Q: A tryptophan sits among charged side chains on a strand of this target, a bacterial YwqK family antitoxin. What suits such a surface?

The target: MNEELVVDGERVDRYANGTVKAVGHVRDGQLDGAWRWYRIDGSLMRTGQFDLGVQVGQWQTFDRTGRLVKTTTFKPRPVA

The starting antibody Fv, numbered sequentially along each chain: VH: EVQLVESGGSVVQPGRALRLSCAASGITLSDYFMYWVRQAPGKGLEWLGVIWKGSSETYYADSVKGRFTISRDNSKNTLYLQMNSLRIEDTAVYYCAKAEDSPSPGGYIMDVWGQGTTVTVSS VL: QSVLTQPRSVSGSPGQSVTISCTGTSSDVFGLAFISWYQQHPGKAPKFMIYDVSKRASGVPDRFSGSKSGNTASLIISGLQAEDEADYYCSSPGDDESTVFGGGTQLTVL

A: Every structure and outcome here is computed, with no experimental support. The starting design has no reliable pose, so its contacts are unknown.

Q: True or false: heavy-chain S to Q at position 55, with light-chain S to R at position 27 and F to Y at 30, boosts predicted affinity.

A: False; it stays about level. Light-chain Y30 meets target W37 and hydrogen-bonds to R46, and light-chain R27 grazes target R11 and D13, without evident benefit.

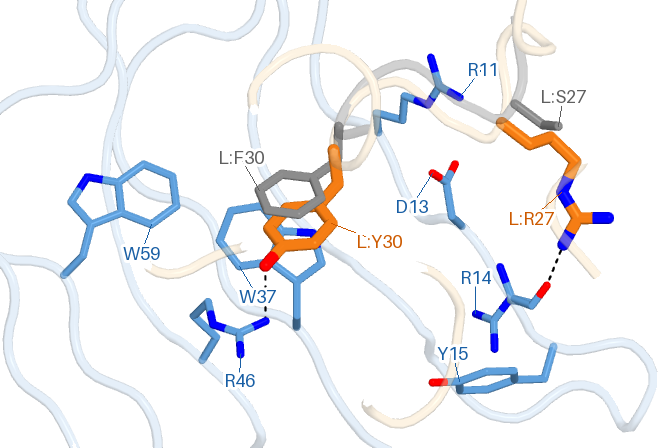
The swaps to light-chain Y30 and R27 near target R11, W37 and R46, with old side chains gray, new ones orange and target residues blue. Throughout, dashed lines are the polar contacts of just the one model drawn; the description keeps to bonds found in a majority of the models.

Q: Does the variant with heavy-chain Y to N at position 59, S to N at 102 and P to L at 105, plus light-chain D to Q at 95, bind less well than the start?

A: Yes, predicted binding is weaker. No dependable pose explains why.

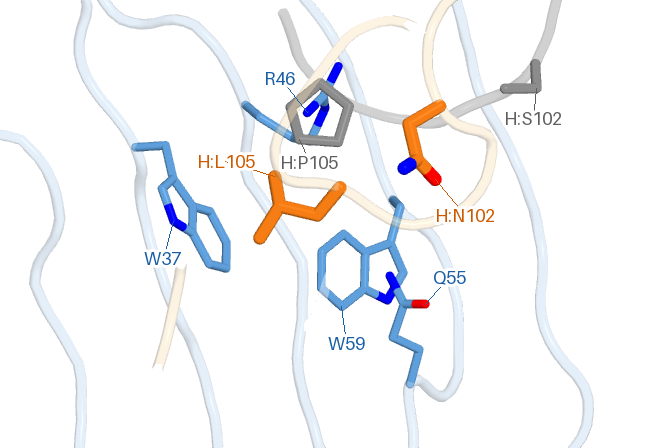
The swaps to heavy-chain L105 and N102 near target W37 and W59, with the old binder overlaid on the new pose.

Q: After heavy-chain W to F at position 52, K to E at 53 and S to A at 102, does predicted binding fall?

A: No, it rises, making this the current lead. Heavy-chain F52 rests against target D63 and V69, heavy-chain E53 salt-bridges target K70, and heavy-chain A102 grazes target T72 and F74. Reversing the charge beside a lysine plausibly helps, but no swap is isolated.

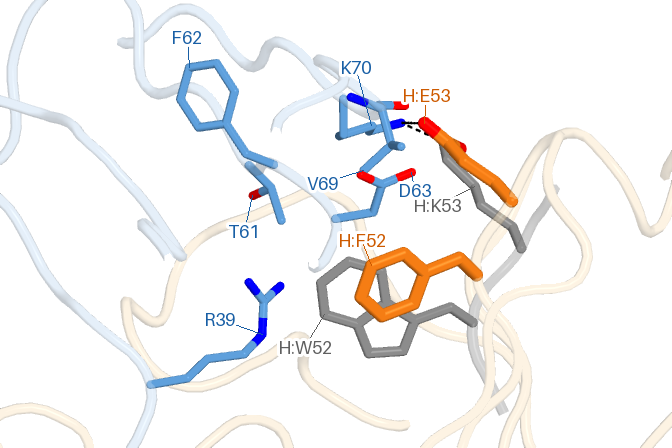
The swaps to heavy-chain F52 and E53 near target D63, V69 and K70.

Q: Light-chain F30 nestles against target A22, L31, W35 and W37. True or false: F to E at position 30 raises predicted affinity.

A: False; it drops, and the pose becomes uncertain. In this setting, glutamate probably replaces the ring's hydrophobic packing poorly.

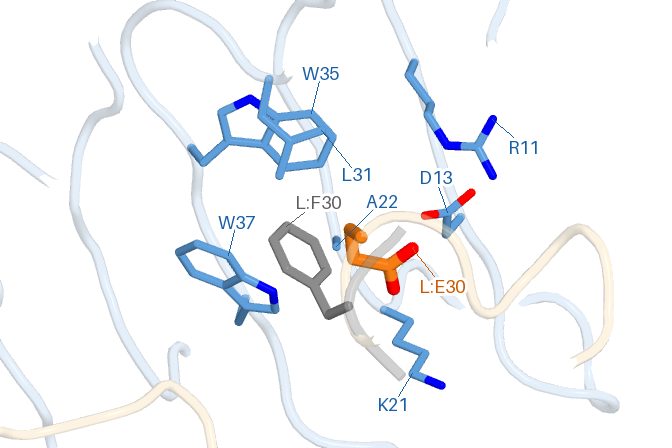
Light-chain F to E at position 30, near target L31, W35 and W37.

Q: Heavy-chain A102 grazes target T72 and F74, heavy-chain Y108 lacks steady contact, and light-chain D95 meets target Y15 and I40 and salt-bridges K21. Do heavy-chain A to L at position 102 and Y to S at 108, with light-chain D to S at 95, weaken binding?

A: Yes, predicted binding is far weaker, with no trustworthy pose. Losing the salt bridge may contribute.

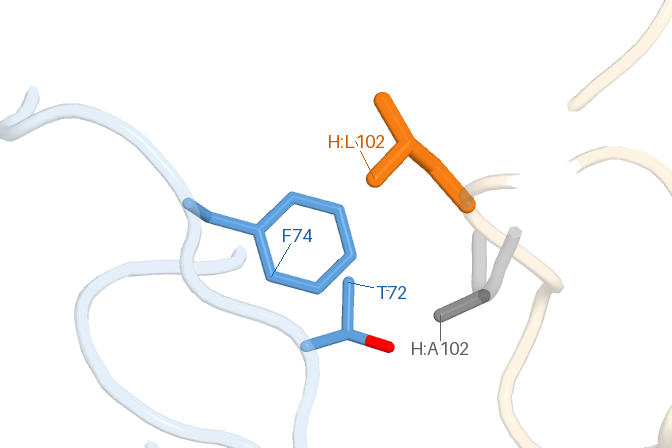
The swap to heavy-chain L102, overlaid on the earlier pose near target T72 and F74.

Q: Heavy-chain D31 and S104 brush target K70 and R46 respectively; heavy-chain P105 contacts target W37, R46 and W59. After D to G at position 31, S to P at 104 and P to R at 105, does predicted binding fall?

A: No, it holds about level, and the lead stands. Heavy-chain P104 meets target R46, W59 and T72, and heavy-chain R105 meets target F74. Packing lost elsewhere may offset this.

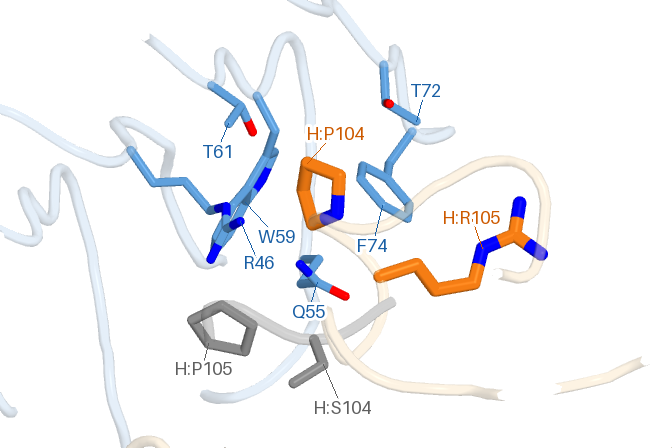
The swaps to heavy-chain R105 and P104 near target W59 and F74, with the old binder overlaid on the new pose.

Q: Heavy-chain P103 skims target Q55 and F74, and heavy-chain G106 skims target R46. Light-chain L32 has no steady partner; light-chain E97 salt-bridges target R39 and touches M45. True or false: heavy-chain P to H at position 103 and G to Q at 106, with light-chain L to H at 32 and E to Y at 97, boost affinity.

A: False; predicted affinity falls sharply, leaving no reliable pose. The missing acid is one possible cause.

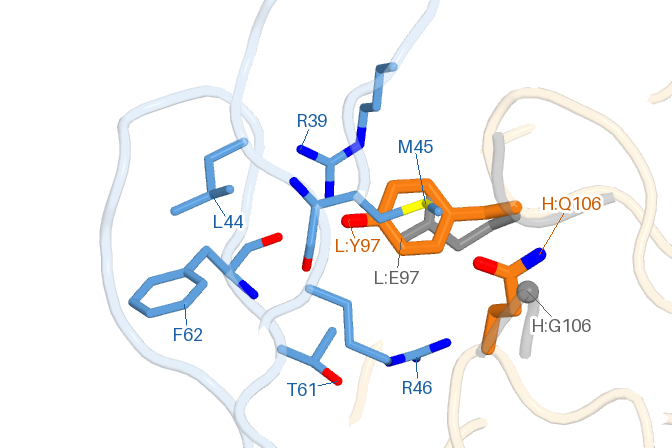
The swaps to light-chain Y97 and heavy-chain Q106, overlaid on the earlier pose near target R39 and R46.

Q: Heavy-chain S55 and S104 graze target R67 and R46 respectively, heavy-chain Y59 contacts target R39 and R64, and light-chain D95 pairs with target K21. Do heavy-chain S to K at position 55, Y to R at 59 and S to L at 104, plus light-chain D to A at 95, weaken binding?

A: Yes, predicted binding is much weaker, and the pose is unresolved. Added positive charge probably suits this basic surface badly.

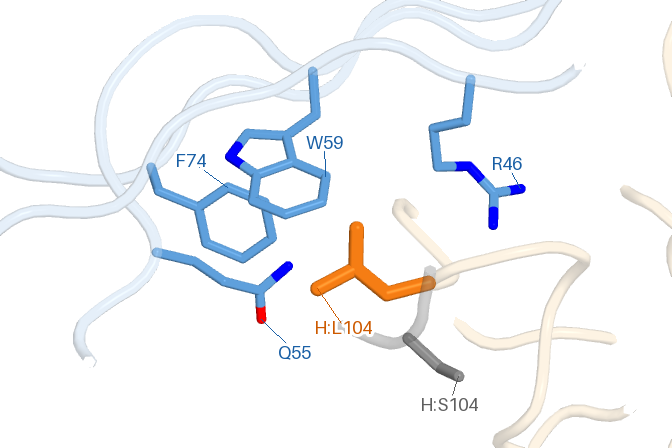
The swap to heavy-chain L104, overlaid on the earlier pose near target R46 and W59.

Q: Light-chain D95 touches target Y15, I40 and K21. After D to E at position 95 alone, does predicted binding go down?

A: Yes, it does. Glutamate keeps target Y15 but loses I40 and the K21 salt bridge, suggesting that length matters even when charge is preserved.

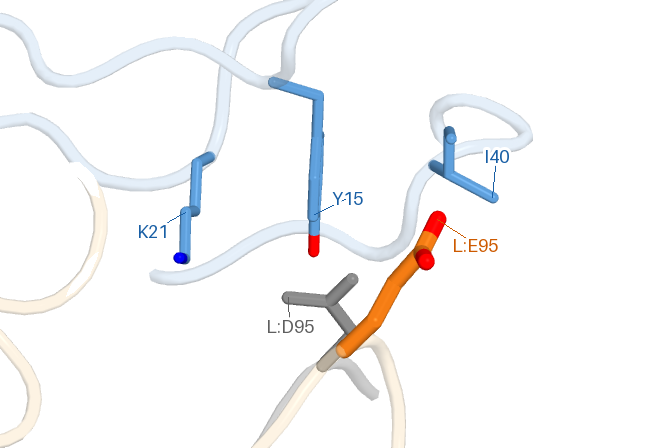
Light-chain D to E at position 95, near target Y15, K21 and I40.

Q: Heavy-chain E57 touches target D63 and salt-bridges R64. Light-chain F30 covers the hydrophobic patch, light-chain A33 lacks steady contact, and light-chain E97 pairs with target R39. True or false: heavy-chain E to D at position 57, with light-chain F to E at 30, A to V at 33 and E to D at 97, boosts affinity.

A: True, predicted affinity rises, and this becomes the current lead. The pose shifts: light-chain V33 reaches target F50, light-chain D97 salt-bridges target R39 and R64, and heavy-chain D57 keeps target R64. Light-chain E30, harmful alone, rests on target W37; its companions may accommodate or outweigh it.

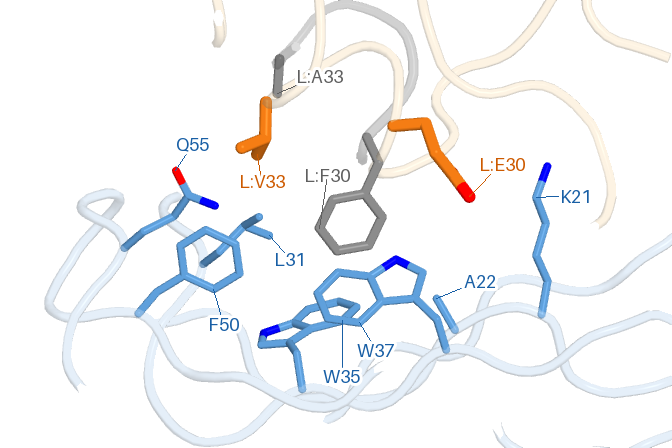
The swaps to light-chain E30 and V33 near target W37 and F50.

Q: Heavy-chain G54 makes a backbone hydrogen bond to target R67, and heavy-chain D57 salt-bridges target R64, which heavy-chain Y59 brushes. Does the variant with G to T at position 54, D to Y at 57 and Y to K at 59 bind less well?

A: Yes, far less well in the prediction. The pose moves, both bonds disappear, and heavy-chain K59 sits near target R64, probably repelling it.

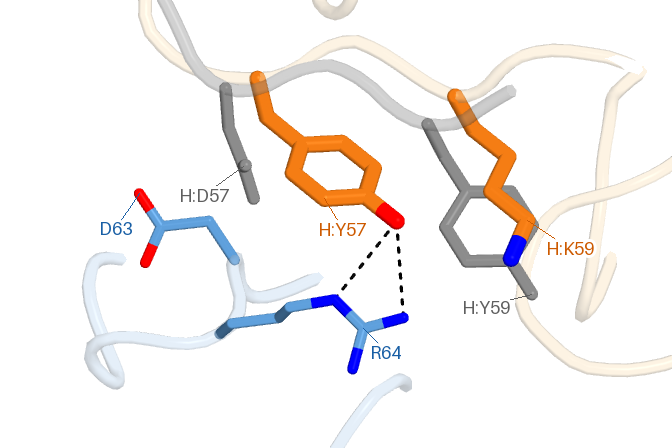
The swaps to heavy-chain Y57 and K59 near target D63 and R64.

Q: Heavy-chain I109 has no consistent target contact. After I to L at position 109, does predicted binding drop?

A: No, it improves, and the swap joins the current lead. Leucine makes no steady contact either, though light-chain D28 and L32 gain packing against target D13 and L5 respectively. The effect is presumably indirect.

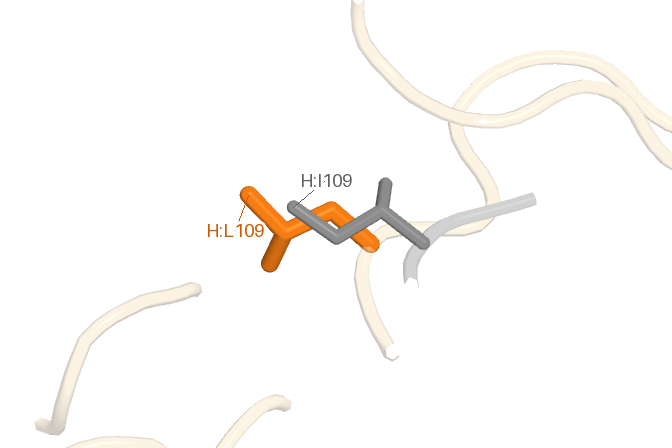
Heavy-chain I to L at position 109, with no target residue close enough to draw.

Q: Heavy-chain F33 lies against target V69 and K70, and heavy-chain P105 against target W37, R46 and W59. Heavy-chain Y59 skims target R64, and light-chain D52 skims target Q55. True or false: heavy-chain F to L at position 33, Y to L at 59 and P to I at 105, with light-chain D to I at 52, raise affinity.

A: False; predicted affinity plunges, with no credible pose. Disrupted ring packing may be responsible.

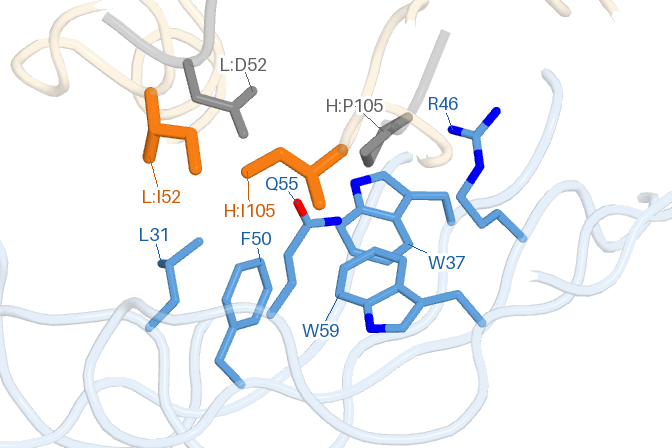
The swaps to heavy-chain I105 and light-chain I52 near target W37, Q55 and W59.

Q: Heavy-chain D57 pairs with target R64, and light-chain D28 with target K21. Light-chain E30 hydrogen-bonds to target W37, and light-chain D96 to target Y15 and I40. Do heavy-chain D to P at position 57 and light-chain D to N at 28, E to V at 30 and D to L at 96 weaken binding?

A: No, predicted binding is about equal, so the lead stays. In a shifted pose, light-chain L96 lies against target R39, I40, D41 and R64, perhaps compensating for lost polar contacts.

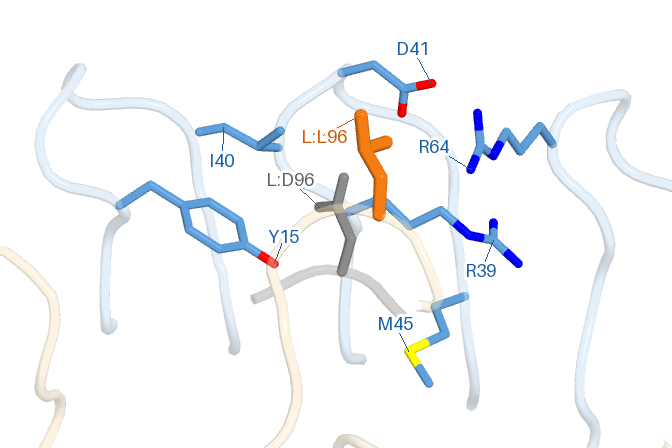
Light-chain D to L at position 96, near target R39, I40 and R64.

Q: Heavy-chain D31 lacks a steady partner, heavy-chain E53 salt-bridges target K70, and heavy-chain Y59 grazes target R64. After D to E at position 31, E to G at 53 and Y to H at 59, does predicted binding fall?

A: Yes, it falls. Heavy-chain H59 meets target R64, but the pose shifts and salt bridges to target K70 and R64 vanish, a likely cost.

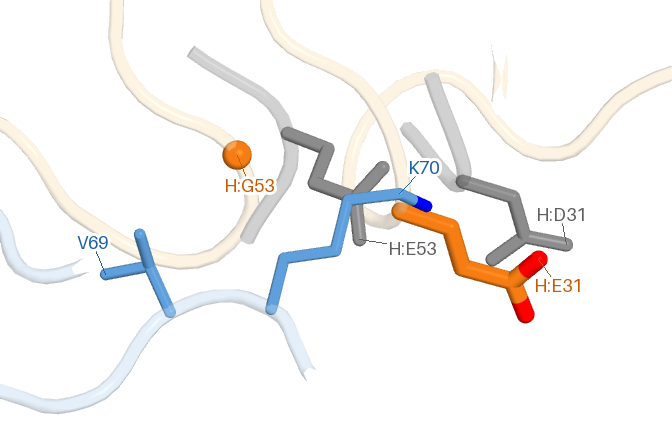
The swaps to heavy-chain G53 and E31 near target V69 and K70.

Q: Light-chain D97 salt-bridges target R39. True or false: D to N at position 97 boosts affinity.

A: False; predicted affinity drops steeply, and no dependable pose remains. Asparagine is similar in size but neutral, which points to the charge.

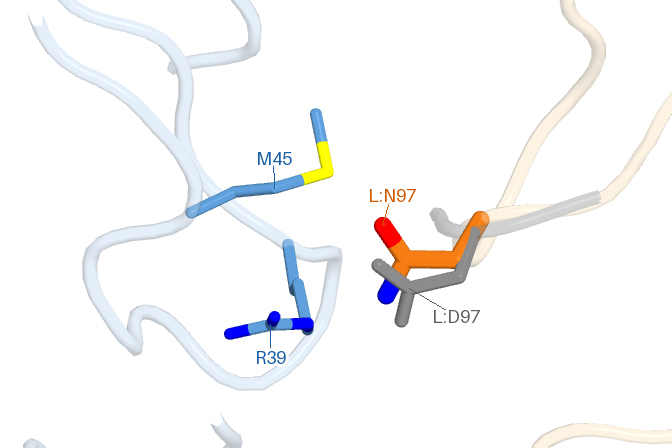
The swap to light-chain N97, overlaid on the earlier pose near target R39 and M45.

Q: Which design is best overall?

A: The one carrying heavy-chain F52, E53, D57, A102 and L109 with light-chain E30, V33 and D97. Its predicted binding is far better than the start's, with moderate confidence in the interface.

Its sequence: VH: EVQLVESGGSVVQPGRALRLSCAASGITLSDYFMYWVRQAPGKGLEWLGVIFEGSSDTYYADSVKGRFTISRDNSKNTLYLQMNSLRIEDTAVYYCAKAEDAPSPGGYLMDVWGQGTTVTVSS VL: QSVLTQPRSVSGSPGQSVTISCTGTSSDVEGLVFISWYQQHPGKAPKFMIYDVSKRASGVPDRFSGSKSGNTASLIISGLQAEDEADYYCSSPGDDDSTVFGGGTQLTVL

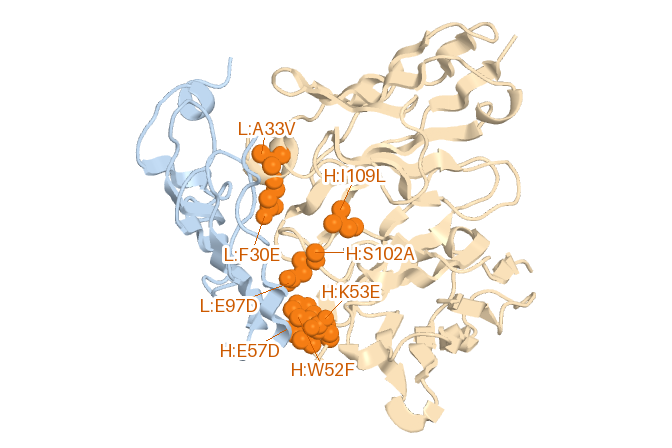
The final complex, with the target pale blue, the binder pale orange and changed side chains as orange spheres.

Q: What does this target want from a binder?

A: The predictions favor acids facing its basic residues. The clearest cases are light-chain D97 at target R39 and the short light-chain D95 at target K21. Heavy-chain E53 and D57, facing target K70 and R64, have support only from grouped swaps.

They also favor keeping ring packing, with heavy-chain F33 on target V69 and K70, heavy-chain F52 on target D63, and heavy-chain P105 on target W37, R46 and W59, although none is tested alone. What suits light-chain position 30 depends on the accompanying swaps. The predictions discourage neutralizing light-chain D97, lengthening light-chain D95 and placing positive charge near target R64.